Student: The target is a MerR family transcriptional regulator from Bacillus, possibly just one domain of it.

Target sequence: MPYTLKEVMEQCQMTEDAVRYYEKIGLLPTVKRKANGHRVFSEDDKKRLLFIRCLKKTGMSLEEMKPFLSLQEQTDRLDDYSARAAKKLPRRN

The starting 63-residue minibinder: MTEKEKLLDLIIEEMRTAFEGIIAGLKEADKGASKASKKEIRRRISAFKDVIANLPEPVGPPN

Predicted complex (target, then binder):
Amino acid sequence: MPYTLKEVMEQCQMTEDAVRYYEKIGLLPTVKRKANGHRVFSEDDKKRLLFIRCLKKTGMSLEEMKPFLSLQEQTDRLDDYSARAAKKLPRRN
Amino acid sequence: MTEKEKLLDLIIEEMRTAFEGIIAGLKEADKGASKASKKEIRRRISAFKDVIANLPEPVGPPN
């Protein structure tokens, strides 16, 4: 289920400025935009924001966080990718 | 166990091992630290333990 910016701000307890900053520096590469320019956050994007919040509490720098965020992204893609591959059927016509 | 499940377990274990290594280093630094530094070191250890607690459990057998 997709989330608005306001919903992720509330659920992750983050400011708009924090979310925008994480997107700007490349920590949220999968966030999509609607035709009207508004951000759309996936469930995986929300998990990523919650993980960033936990990592930030450790005192970890942004550079230190990147390898762990990359590893988390791999776990998300493995689950989603396998499901898509299994459902890949020729359709049309 | 599928190859996907093995890979997931390896990735999660890699993260757990890295965070546990950081905690071990912080515990070692705590031994020589001033009183003020010990407070911050222990706060960081607690925060890293919270990160570990939020990692998914492995699918493979324990031990």

What is the site like?

Tutor: It is mostly helical, with the target's F51, L55, F68 and L71 forming a hydrophobic surface that the binder's two helices cover. All structures and outcomes here are computed, with no measured affinity behind them.

Student: What happens with K to R at position 4 and M to F at position 15 of the binder?

Tutor: The design ranks far lower. K4 lay against target S82, and M15 against target F51 and L71. The variant cannot be placed reliably, and neither substitution can be singled out.

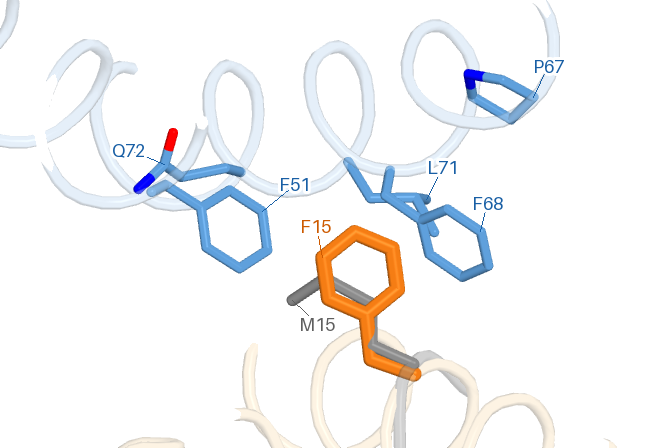
M to F at position 15, overlaid on the earlier pose near target F51, F68 and L71, with the old side chain gray, the new orange and target residues blue. In every panel, a dashed line is a polar contact in that particular model; the discussion ignores those that don't recur across predictions.

Student: And P to F at position 58?

Tutor: It outperforms the start by a wide margin in silico and becomes the best design so far. Proline made no lasting contact. In a shifted pose, F58 nestles against target L50, F51 and C54, and its backbone hydrogen-bonds to target Q72. The ring probably buries hydrophobic surface that proline left uncovered.

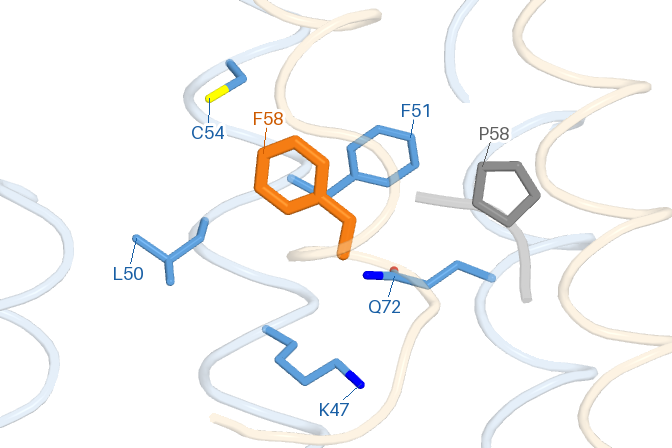
P to F at position 58 by target L50, F51 and C54, with the old binder overlaid on the new pose.

Student: Building on that, R to E at position 44?

Tutor: The predicted effect is strongly negative. R44 hydrogen-bonded to the backbone of target T58, and with glutamate no dependable pose emerges. An acid cannot donate that bond, which may contribute.

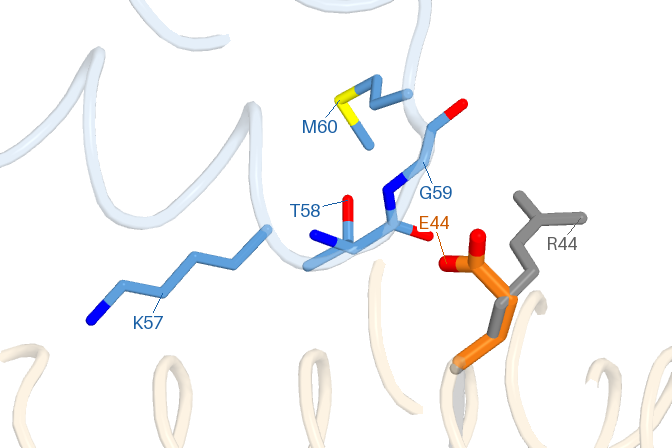
R to E at position 44, overlaid on the earlier pose near target K57 and T58.

Student: L to W at position 10?

Tutor: It ranks about level, so leucine stays. Neither side chain holds a steady contact, so the extra bulk seems to add little.

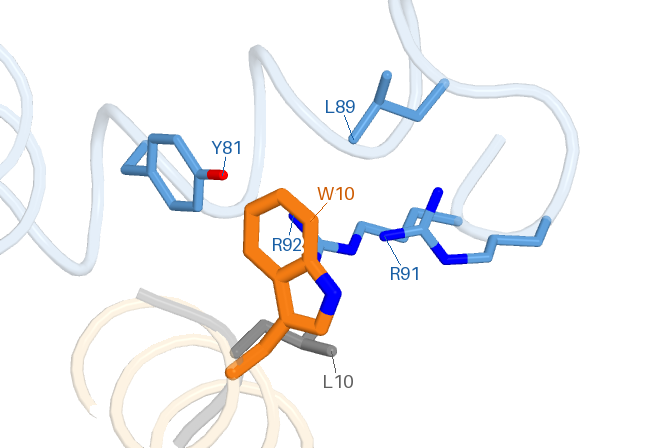
L to W at position 10, with target Y81 and L89.

Student: What about F to W at position 19?

Tutor: The modelled interaction is essentially unchanged, and phenylalanine is kept. Tryptophan retains target L55, M60 and F68 and adds F51, while the binder's own L55 loses F51, perhaps an even trade.

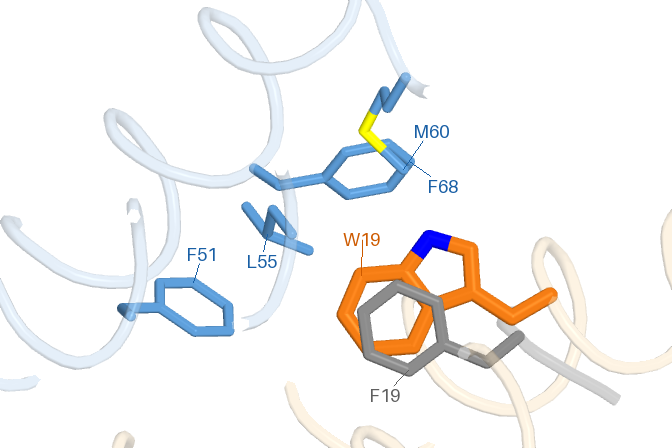
F to W at position 19 among target F51, L55, M60 and F68.

Student: K to E at position 27, with F to P at position 58?

Tutor: This scores far below the best design so far. Position 27 has no steady contact either way, while proline gives up the ring's hold on target L50, F51 and C54, and the pose moves. Given the earlier single substitution, losing F58 is the likely cause.

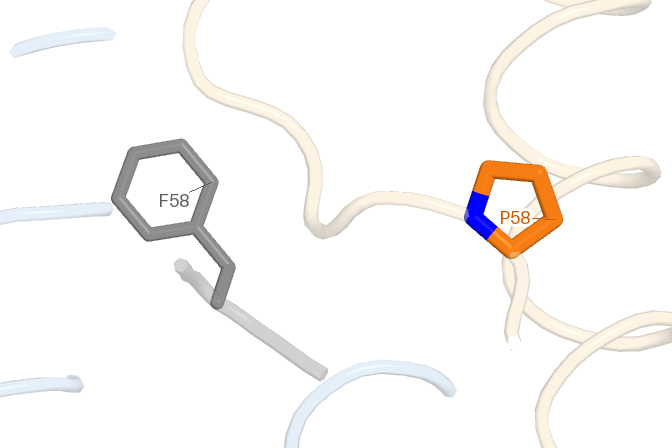
F to P at position 58, with the old binder overlaid on the new pose and no target residue near enough to draw.

Student: L to A at position 55 and V to A at position 59?

Tutor: The modelled interaction gets much weaker. Binder L55 touched target F51, and V59 touched target Q72 and T75. The alanines keep neither hold, the pose shifts, and F58 loses its backbone hydrogen bond. Together, these side chains may brace the ring.

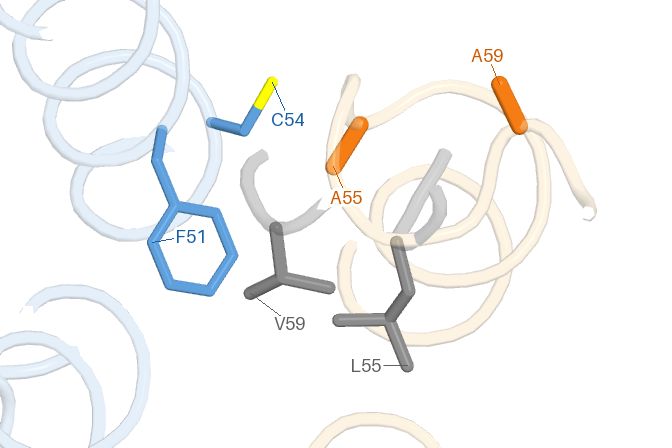
L to A at position 55 and V to A at position 59 near target F51 and C54, with the old binder overlaid on the new pose.

Student: I to W at position 11 and V to W at position 51?

Tutor: The pair underperforms severely in silico. I11 rested on target T75 and V51 on target C54, but now the binder has no trustworthy placement. One or both rings may be too bulky.

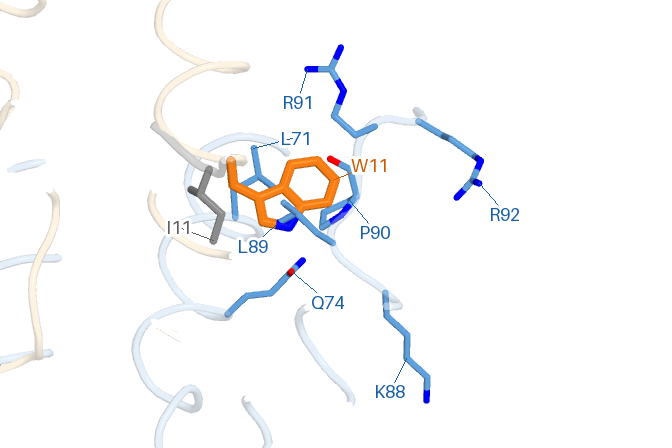
I to W at position 11, overlaid on the earlier pose near target L71 and Q74.

Student: L to A at position 8 and I to V at position 11?

Tutor: That ranks higher, and both carry forward. Both old side chains leaned on target T75. Now A8 only grazes it, V11 meets it along with target L71, and binder L7 reaches it too. Smaller side chains may seat the first helix more snugly, though their shares are unknown.

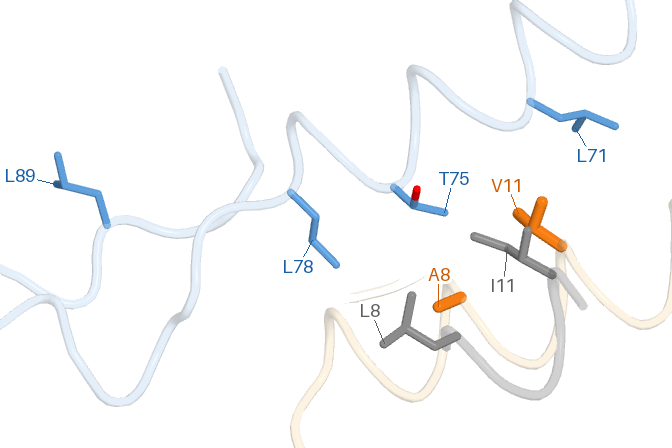
L to A at position 8 and I to V at position 11 by target L71 and T75.

Student: E to H at position 3 and F to H at position 48?

Tutor: The predicted effect is negative. Position 3 loses only a faint contact with target L78. F48 covered target T58 and M60, whereas histidine keeps just T58, and binder R44 loses its hydrogen bond. A smaller, more polar ring may suit this spot less.

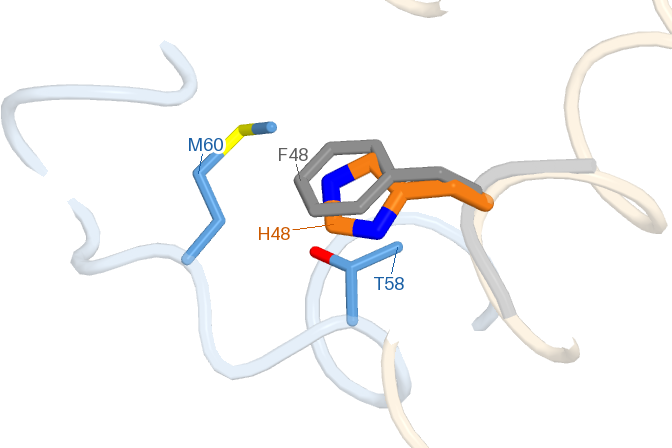
F to H at position 48 beside target T58 and M60.

Student: E to Y at position 3 and F to S at position 58?

Tutor: It ranks much lower. Y3 merely brushes target L89 instead of L78. Serine, like proline, keeps none of the contacts of F58, and the pose shifts, again suggesting that the ring anchors the binder.

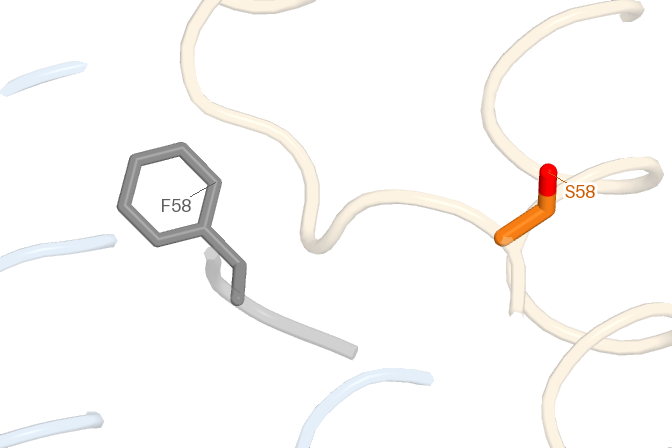
F to S at position 58, with the old binder overlaid on the new pose and no target residue near enough to draw.

Student: L to Q at position 7 and D to E at position 30?

Tutor: The modelled interaction gets stronger, making this the best design so far. L7 lay on target T75 and L78, while Q7 lies against target Q74. Binder K4 gains a hydrogen bond to the backbone of target D76, and binder P62 meets target R77. Glutamine may suit this polar edge. Position 30 has no steady contact either way, but cannot be ruled out.

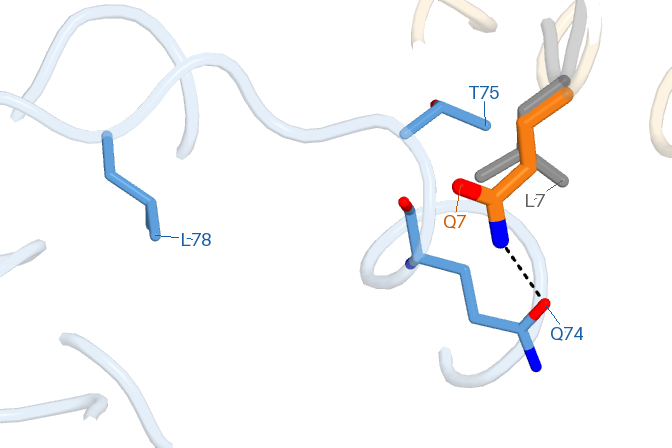
L to Q at position 7 near target Q74, T75 and L78.

Student: M to V at position 15?

Tutor: The design scores well below its parent, a large drop. Methionine reached target F51, F68, L71 and Q72, but valine touches only F68. The long, flexible chain apparently fills a space that a short, branched one cannot.

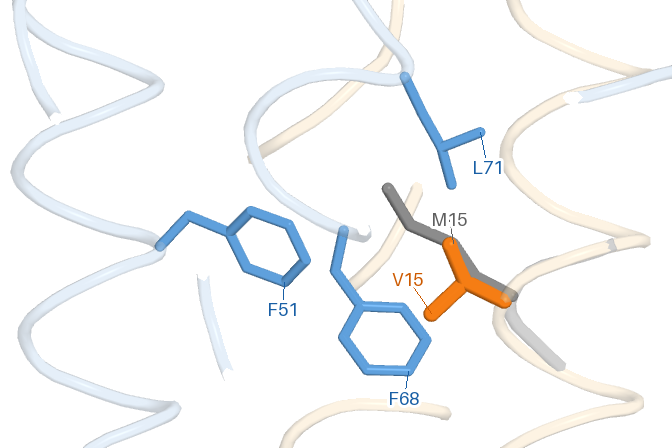
M to V at position 15 near target F51, F68 and L71, with the old binder overlaid on the new pose.

Student: F to P at position 19 and P to R at position 61?

Tutor: They underperform in silico. P19 keeps target F68 but loses target L55, and proline may distort the helix. R61 lacks the backbone hydrogen bond that P61 made to target K47. Either loss could matter.

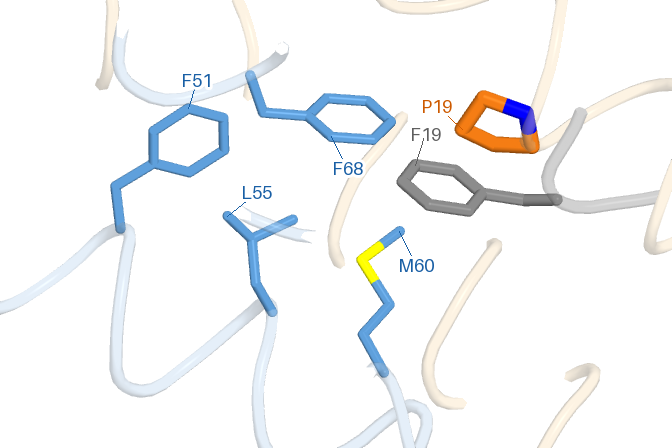
F to P at position 19 near target L55 and F68.

Student: F to Y at position 48 and G to A at position 60?

Tutor: The predicted effect is about neutral, and neither is adopted. Tyrosine covers target T58 and M60 as phenylalanine did. A60 keeps the backbone hydrogen bond to target K47 and loses the one to target T75, which binder V59 now makes, perhaps compensating.

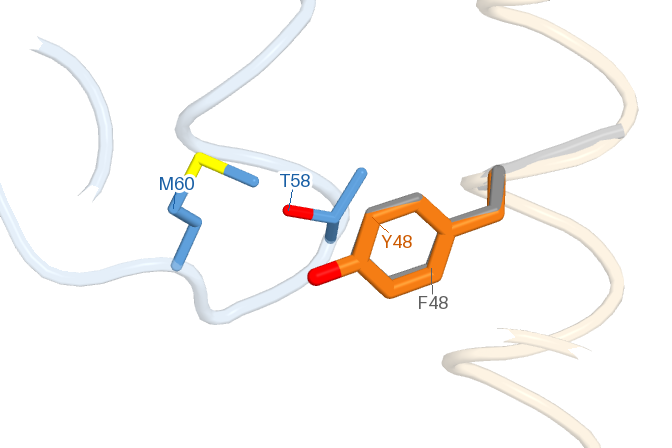
F to Y at position 48 beside target T58 and M60.

Student: V to S at position 11 and V to L at position 51?

Tutor: This ranks far lower. S11 hydrogen-bonds to target T75 but loses target L71. L51 still touches target L55, swapping target C54 for F51. Lost hydrophobic contact, crowding, or both could be responsible.

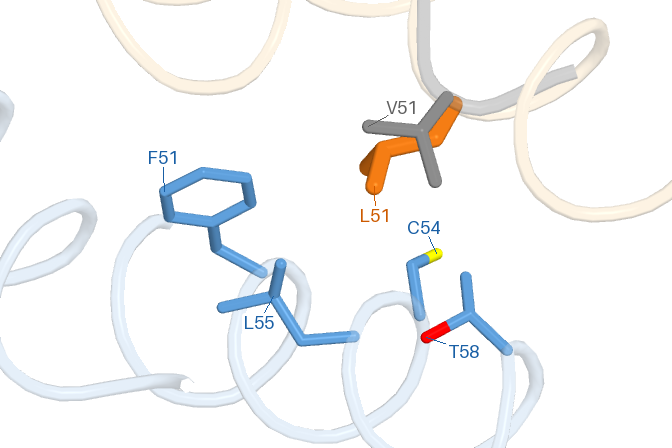
V to L at position 51 among target F51, C54 and L55.

Student: M to L at position 15 and E to A at position 57?

Tutor: The modelled interaction weakens. Leucine keeps target F51, F68 and L71 but misses Q72, while position 57 just skims target K47 either way. Methionine's reach may matter again, though the substitutions are not separated.

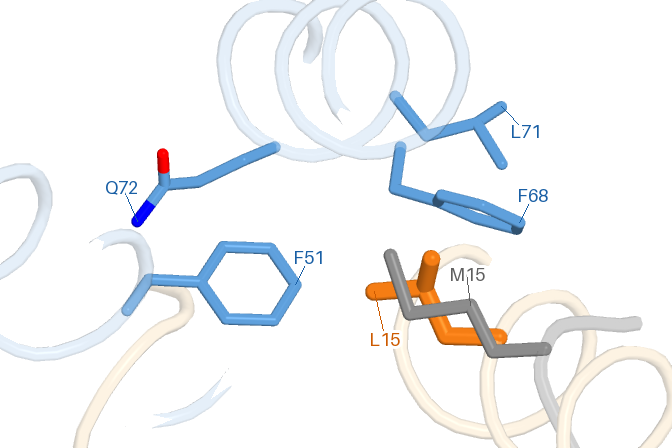
M to L at position 15 among target F51, F68, L71 and Q72.

Student: Q to E at position 7 and G to E at position 60?

Tutor: That scores below the best design so far. E7 moves from target Q74 to T75, and E60 keeps its backbone bond to target K47 but not to T75. Binder K4 and P62 also lose target D76 and R77. The nearby acidic target residues may disfavor added negative charge.

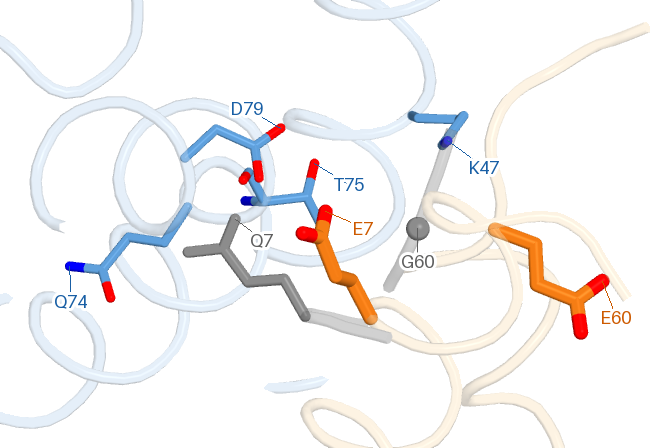
Q to E at position 7 and G to E at position 60, with target K47, Q74, T75 and D79.

Student: K to R at position 4 and R to N at position 44?

Tutor: The predicted effect is sharply negative. K4 bonded to the backbone of target D76, while R4 forms salt bridges with target D44 and D76 but sits near the like charge of target K47. N44 rests on target T58, which R44 only grazed, and binder R43 loses its bond to the backbone of target K57. The contacts do not clearly explain so large a drop.

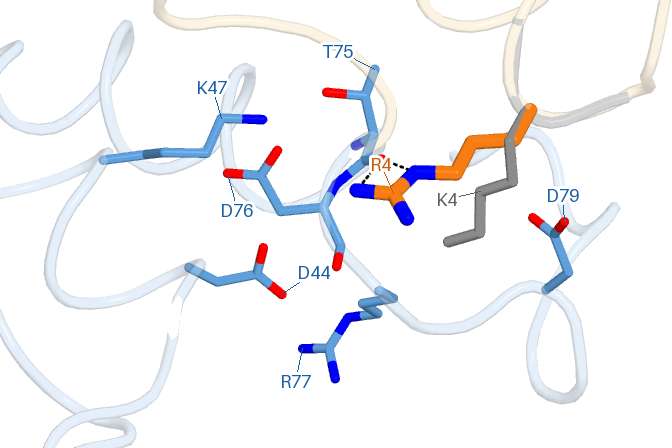
K to R at position 4 near target D44, K47 and D76, with the old binder overlaid on the new pose.

Student: Which design comes out best overall?

Tutor: The one combining F58, A8, V11, Q7 and E30. It ranks far above the start, with a confidently predicted interface.

Its sequence: MTEKEKQADLVIEEMRTAFEGIIAGLKEAEKGASKASKKEIRRRISAFKDVIANLPEFVGPPN

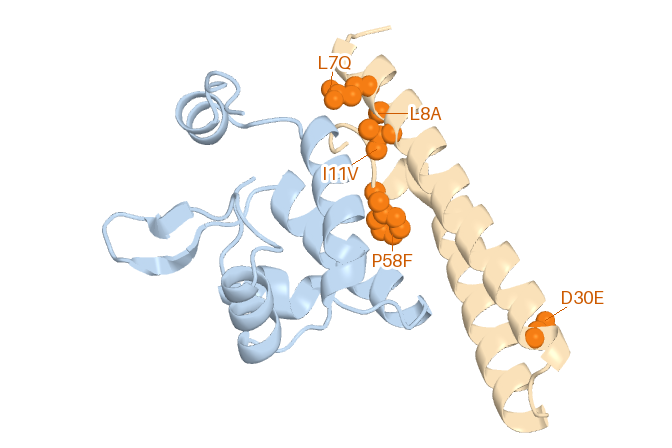
The final complex, with the target pale blue, the binder pale orange and side chains that differ from the start as orange spheres.

Student: So what does this target want from a binder?

Tutor: The predictions favor phenylalanine at position 58 against target L50, F51 and C54, and methionine at 15 among target F51, F68, L71 and Q72. Those have the clearest support, along with keeping arginine over glutamate at 44. Aromatic rings fit at 19 and 48. Paired substitutions suggest compact valines at 11 and 51, hydrophobic side chains at 55 and 59, alanine at 8 and glutamine at 7, with the binder's tail hydrogen-bonding through its backbone to target K47, T75 and R77.

They disfavor proline or serine at 58 and valine at 15. Less certainly, they argue against extra bulk at 11 and 51, proline at 19, histidine at 48, acids at 7 and 60, and arginine at 4.